An arginine, one helical turn from a tryptophan, placed a positive charge among the aromatic side chains and alanines of this site, a helical surface on a phasin domain-containing protein from Rhodobacterales. All the complexes of target and binder described here were modeled, and every binding outcome is a prediction drawn from them, not a measurement.

The target sequence was: MTKEKQVPSVLPELLKMAGTPLALNPLVKPQVEQFWDAQEKLLQEAEAFTRHWFARRHEATKSAMDAAKKATVSANDPTEAMQAMADWQRHSVERIAEDAGEWMDMVARCTGHVVRSEAQVSEEALEEAVRQTKSATKSKSATPV

The starting design was a 64-residue minibinder: LSELERAGAEATTEEEFERFKRVFFRELLEAARRGGPSGVRAQRDLLILFSHYFEKFIFLRFLQ

Co-folded model of the target and the binder:
Amino acid sequence: MTKEKQVPSVLPELLKMAGTPLALNPLVKPQVEQFWDAQEKLLQEAEAFTRHWFARRHEATKSAMDAAKKATVSANDPTEAMQAMADWQRHSVERIAEDAGEWMDMVARCTGHVVRSEAQVSEEALEEAVRQTKSATKSKSATPV
Amino acid sequence: LSELERAGAEATTEEEFERFKRVFFRELLEAARRGGPSGVRAQRDLLILFSHYFEKFIFLRFLQ
């Protein structure tokens, strides 16, 4: 659904199109729809990445609290406390690698969404041009010989 | 040393960590404004540095 916009009155043929917002014009509509579809997909990717990134920050915080708890209970056993710290730091490295990997995967998927959107816009523009050519040909055929 | 890396390494108090976060967001916005492949790589590197010093700060605070 598109909002109607005021259009310059100097173009009477465009007055018919002015009652149809530019986003509903058959030559423009596919570009607008693909633009907004791509934007929604990019937002979904950003949301998922952000959710996962913060989840890893929460996991880091919770596991650090648990590691500190273990170190306090094991105060008379420094080897056990050192192993708890080392284990936490190993998982920390893994979380950071996941951050980097997920970022790169997100960028690749976002690039794919944009490329696919551009390809779909080109395909739909070609299909509309064919429809308009076909319509013009049909009008010529409907004219009495 | 980058400003973010120094701020992260020096952060031992909540106030210093708040400064570290401010530096991070400022640099993240600058990398986003730059755009392109170099901007994307800069954002990746900033996120990795933030994650590293965030976890370092949290862990050391809980162990002390």

The binder met the target with its third helix. At one end, binder V40, Q43, R44, L47 and I48 lay along target A100, W103, M104 and V107. At the other, binder I58, F59, F62 and L63 covered a patch that included target T61, A64, M85 and W88. The middle was more polar, with binder S51 and E55 facing target R57, S92, R95 and D99. Each variant was built on the best design so far, the working design, and compared with it. Substitutions always refer to the binder.

The first variant, S51N, replaced a serine that hydrogen-bonded to target D99. It ranked worse than the starting design, and the binder could not be placed with confidence. Asparagine can also form hydrogen bonds, so its greater size or different geometry may have been the difficulty.

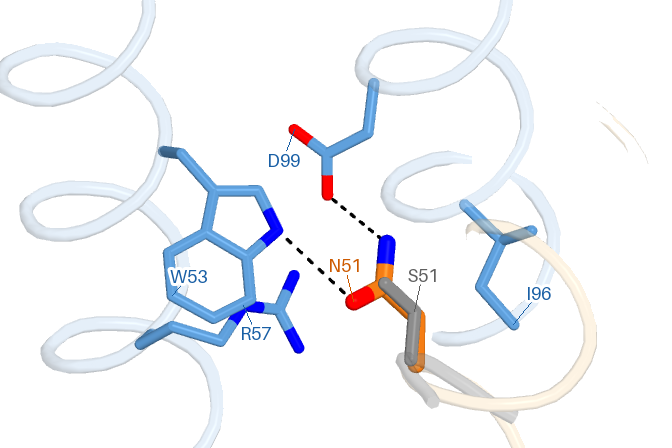
S51N is shown near target W53, R57, I96 and D99, with the old side chain in gray, the new one in orange and the target residues in blue. These views use one predicted model apiece and draw its polar contacts as dashes; the text goes by what most predictions agree on, which may be fewer bonds.

S51M exchanged the same serine, and its bond to target D99, for a flexible nonpolar side chain. This was predicted to diminish binding. Again no reliable pose emerged, but methionine has no hydroxyl to offer an aspartate and may also have needed more room than was available.

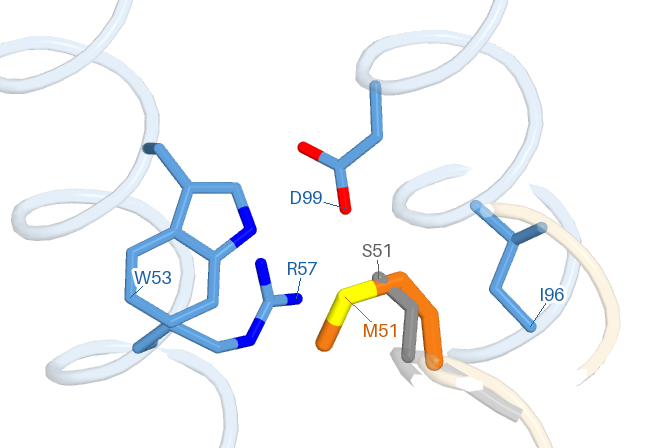
S51M is shown with target W53, R57, I96 and D99.

R44Q removed the charge from a residue that rested against target M104. The substitution was predicted to be neutral and was not kept. The glutamine lay against target W103 instead, suggesting that neither the charge nor the particular contact of the arginine mattered much.

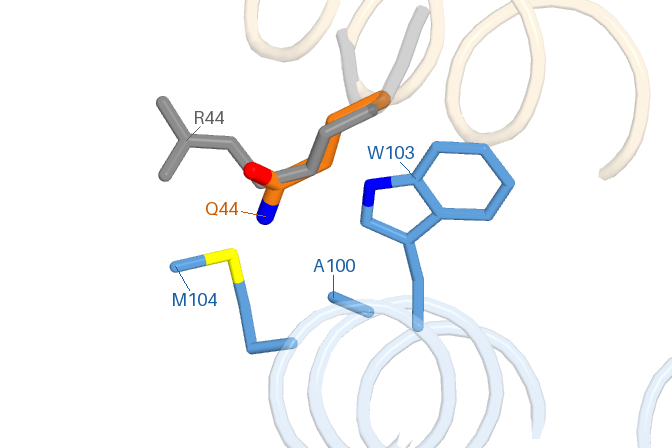
R44Q is shown beside target A100, W103 and M104.

E55G took away a side chain that formed salt bridges with target R57 and R95, hydrogen-bonded to S92 and touched A60 and W88. The variant ranked far worse, with no dependable placement on the target. The likely cause was the loss of a carboxylate that complemented the arginines, although glycine's low helical propensity could have added to the cost.

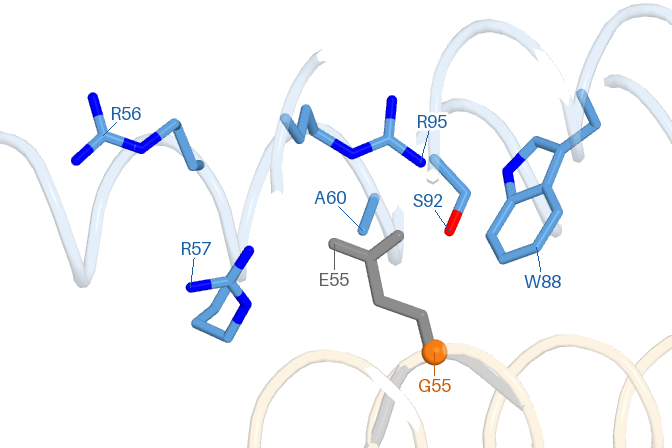
E55G is laid onto the earlier design's pose, near target R57, A60, W88, S92 and R95.

F54Q put an amide in place of a ring that leaned on target R57. It was predicted to boost binding and became the working design. The glutamine stayed against R57 and now hydrogen-bonded to it, while binder F50 also reached R57 and binder V40 lost contact with target V107. A hydrogen-bond acceptor plausibly suited the arginine better than the ring had.

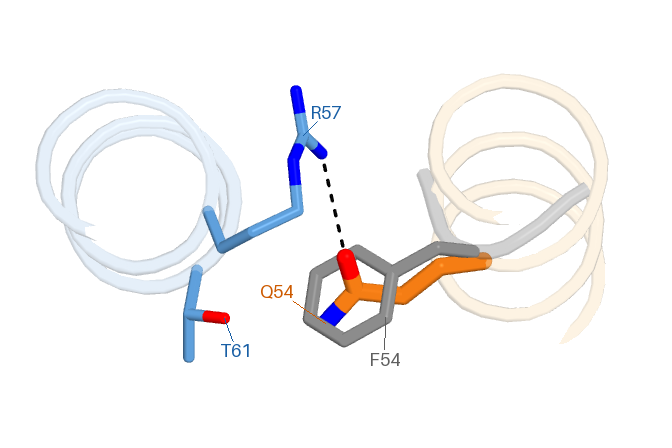
F54Q is shown next to target R57 and T61.

S51N was then tried on this background, where the serine hydrogen-bonded to target W53 and R57 as well as D99. It was predicted to be strongly deleterious, and the pose was uncertain. The hydroxyl appeared to serve as both donor and acceptor in a compact network, which an amide would probably struggle to reproduce.

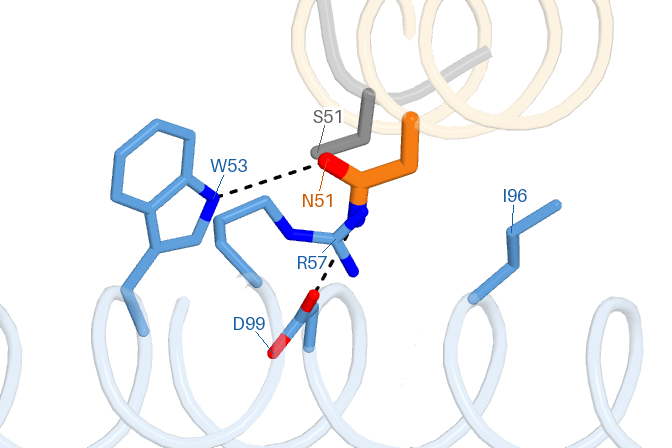
S51N, on the design carrying Q54, is shown among target W53, R57, I96 and D99.

S51R introduced a long, charged side chain where the serine linked target W53, R57 and D99. It ranked far worse. Although an arginine might have paired with D99, no credible complex was obtained. Crowding, perhaps with repulsion from target R57 and R95, was a reasonable explanation.

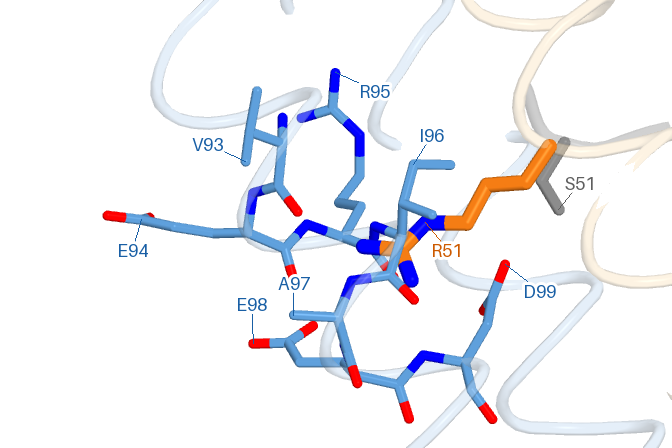
S51R is laid onto the earlier design's pose, beside the target stretch from V93 to D99.

R44H altered an arginine that, in the working design, now lay on target W103. The ranking hardly moved, and the arginine was retained. Histidine kept the W103 contact, while binder I48 picked up target D99 and binder L63 picked up target M85. Those additions brought no evident advantage, and position 44 again looked tolerant.

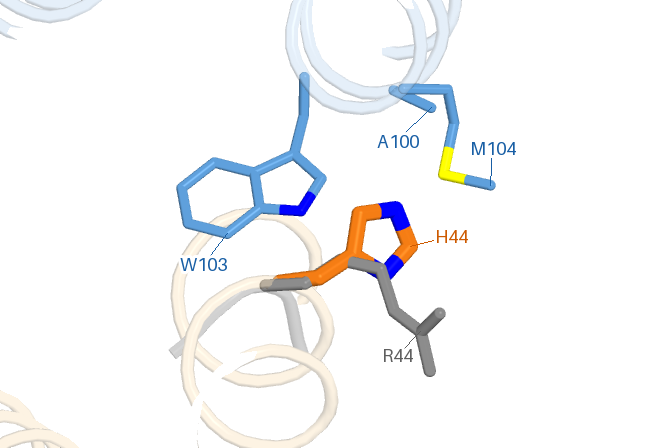
R44H is shown with target A100, W103 and M104.

F50L+E55L replaced both the ring lying against target W53 and R57 and the glutamate that engaged target R57, R95 and S92. The pair was predicted to destabilize the complex severely, and it left no trustworthy pose. The substitutions were not tested separately, but the result fitted the idea from E55G that the carboxylate mattered, here with a replacement that favors helices.

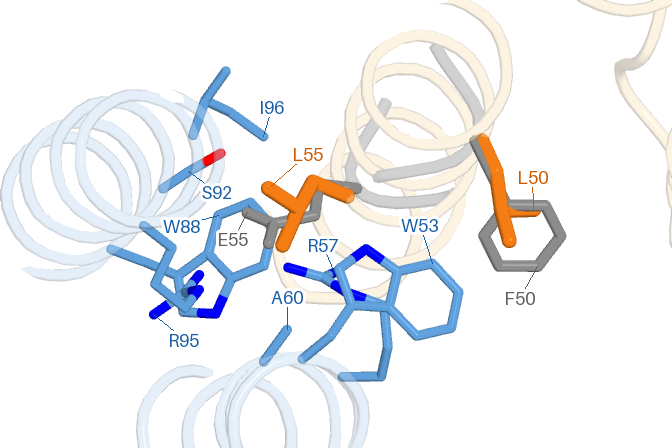
F50L+E55L is laid onto the earlier design's pose, with target W53, R57, W88, S92 and R95.

I48F enlarged a residue that touched target A100. This variant ranked far better and was carried forward. The phenylalanine spread across target D99, A100 and W103. Elsewhere, binder Q54 gained a hydrogen bond to target T61, binder F62 traded target A68 for M85, and binder L47 let go of target W103. An alanine leaves a shallow hollow on a helix, and the ring probably covered the one at A100 more fully than isoleucine could.

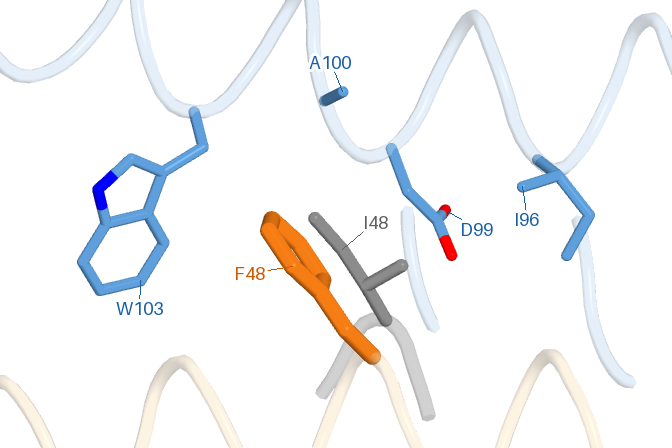
I48F is shown against target I96, D99, A100 and W103.

R44E+L47F reversed the charge of the arginine on target W103 and enlarged a leucine that now touched target W53. Together they were predicted to diminish binding. E44 stayed on W103 and F47 reached target F49, W53 and W103, but binder F48 lost its own contact with W103. Competition between the neighboring rings or the new negative charge could have been responsible, and this variant could not distinguish them.

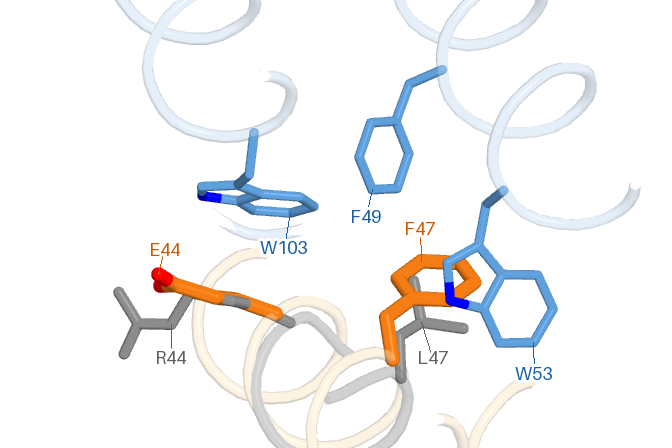
R44E+L47F is shown with target F49, W53 and W103.

F48Y+E55I added a hydroxyl to the ring over target D99, A100 and W103, and made a nonpolar residue of the glutamate paired with target R57 and R95. It ranked far worse, and its arrangement on the target was unresolved. The tyrosine may have contributed, but the large penalty matched those of the earlier variants lacking E55.

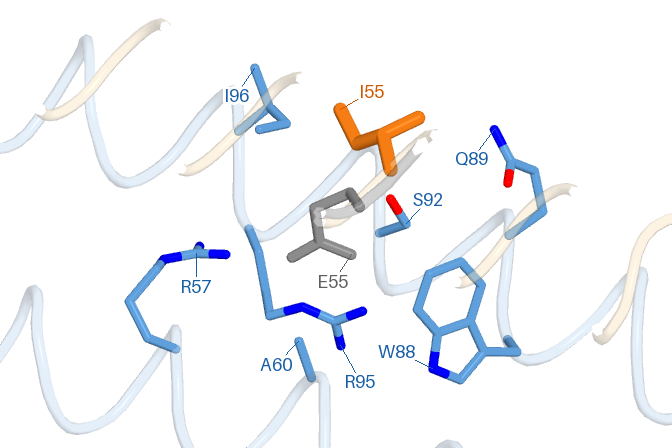
E55I is laid onto the earlier design's pose, near target R57, W88, S92 and R95.

F50M+F62L replaced one phenylalanine that contacted target W53 and R57 and another that contacted target A64, A67, M85 and W88. The predicted effect was neutral, so the working design stood. M50 held on to W53, and L62 sat against target A64, A68 and W88. Neither position seemed to require an aromatic ring, though opposing effects could have canceled.

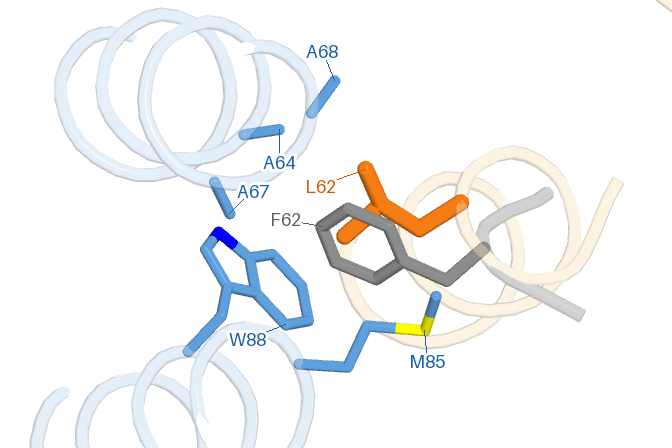
F62L is shown among target A64, A67, A68, M85 and W88.

L47W+F62A enlarged the leucine on target W53 and cut back the phenylalanine on target A64, A67, M85 and W88. The combination was predicted to stabilize the complex and became the working design. The pose shifted, with W47 contacting target F49, W53, A100 and W103, and A62 touching only A64. Binder L28, from the second helix, now met target W103, and binder Q43 hydrogen-bonded to it. Binder V40 moved from W103 to target M104, binder R44 also left W103, and binder F48 left target D99. Seating an indole among the target's aromatics was an attractive explanation, but the smaller residue at 62 may have allowed the shift, so neither substitution could be credited alone.

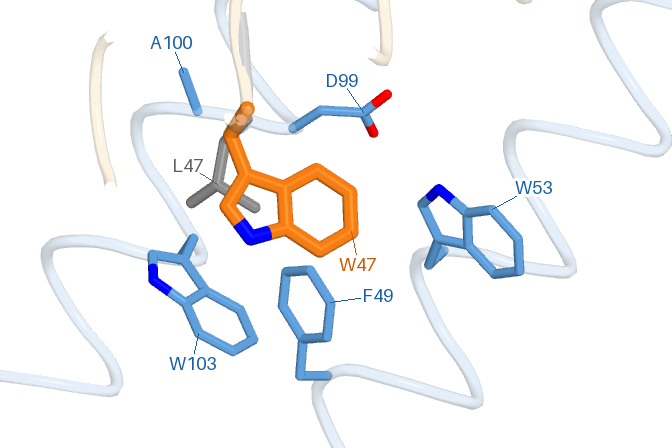
L47W is shown with the old binder laid onto the new pose, beside target F49, W53, D99, A100 and W103.

S51N was tested in the shifted pose, where the serine touched target I96 and hydrogen-bonded to D99. It ranked worse. This time the asparagine could be placed, and it hydrogen-bonded to target W53 and D99, while binder Q54 gained a contact with W53 and a hydrogen bond to target R57. However, position 51 no longer touched I96, binder W47 lost target A100, and binder E55 lost its packing against target R95. The larger side chain may have won its hydrogen bonds at the expense of close fit nearby.

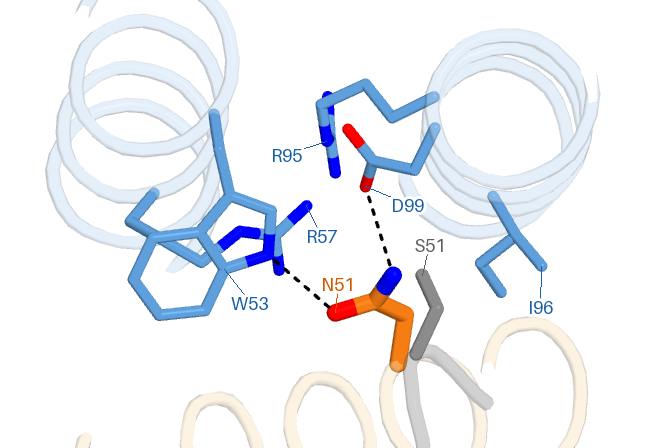
S51N, on the design carrying W47, is shown with target W53, R57, R95, I96 and D99.

L28M changed the second-helix leucine that rested on target W103. Predicted binding was essentially unchanged, and the leucine stayed. Methionine made the same contact, while binder F50 slipped off target W53. Either nonpolar side chain appeared adequate here.

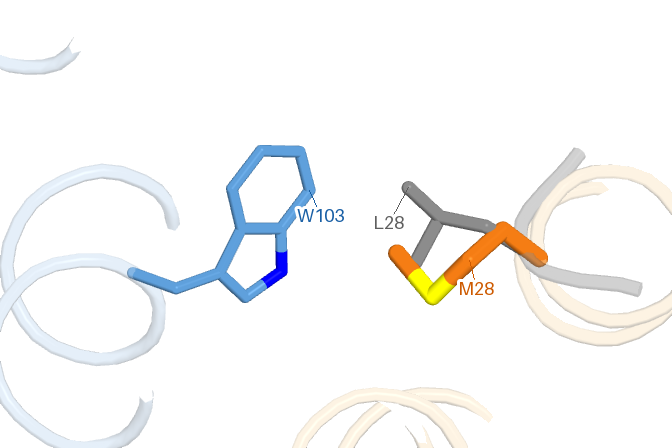
L28M is shown next to target W103.

The best design overall therefore carried L47W+I48F+F54Q+F62A. It ranked far better than the start, and its interface was predicted with confidence.

Its sequence was: LSELERAGAEATTEEEFERFKRVFFRELLEAARRGGPSGVRAQRDLWFLFSHYQEKFIFLRALQ

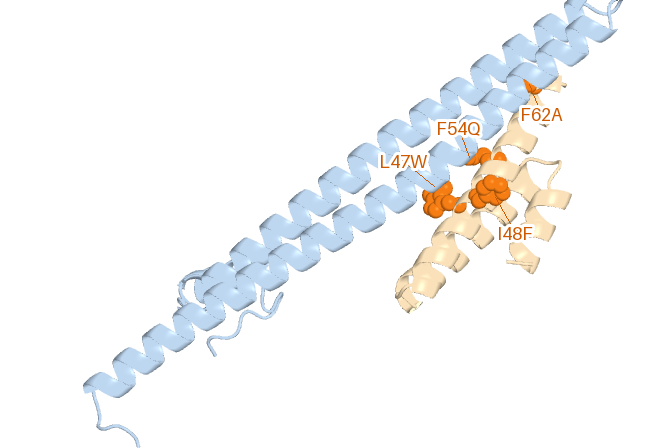
The whole final complex is shown with the target in pale blue, the binder in pale orange and the side chains changed by L47W+I48F+F54Q+F62A as orange spheres.

Taken together, the predictions favored a helix with a precise polar center and hydrophobic flanks. The center called for glutamate at binder position 55, paired with target R57 and R95 and hydrogen-bonded to S92, and for a small serine at 51 facing target D99. Glutamine was preferred to phenylalanine at 54, although it made no contact in the final pose, so its role there remained uncertain.

On one flank, the predictions favored large aromatics. Phenylalanine at binder position 48 gave the clearest gain from a single substitution, first covering target A100 and W103 and finally lying against I96. Tryptophan at 47, among target F49, W53 and W103, was favored together with alanine at 62. On the other flank, binder I58 covered target A60 and T61 and binder F59 covered target M85 and W88, though neither was varied. Binder positions 28, 44, 50 and 62 allowed some latitude.

The changes to avoid, by these predictions, were removing the carboxylate at 55, enlarging the serine at 51 even to another hydrogen-bonding residue, and combining glutamate at 44 with phenylalanine at 47.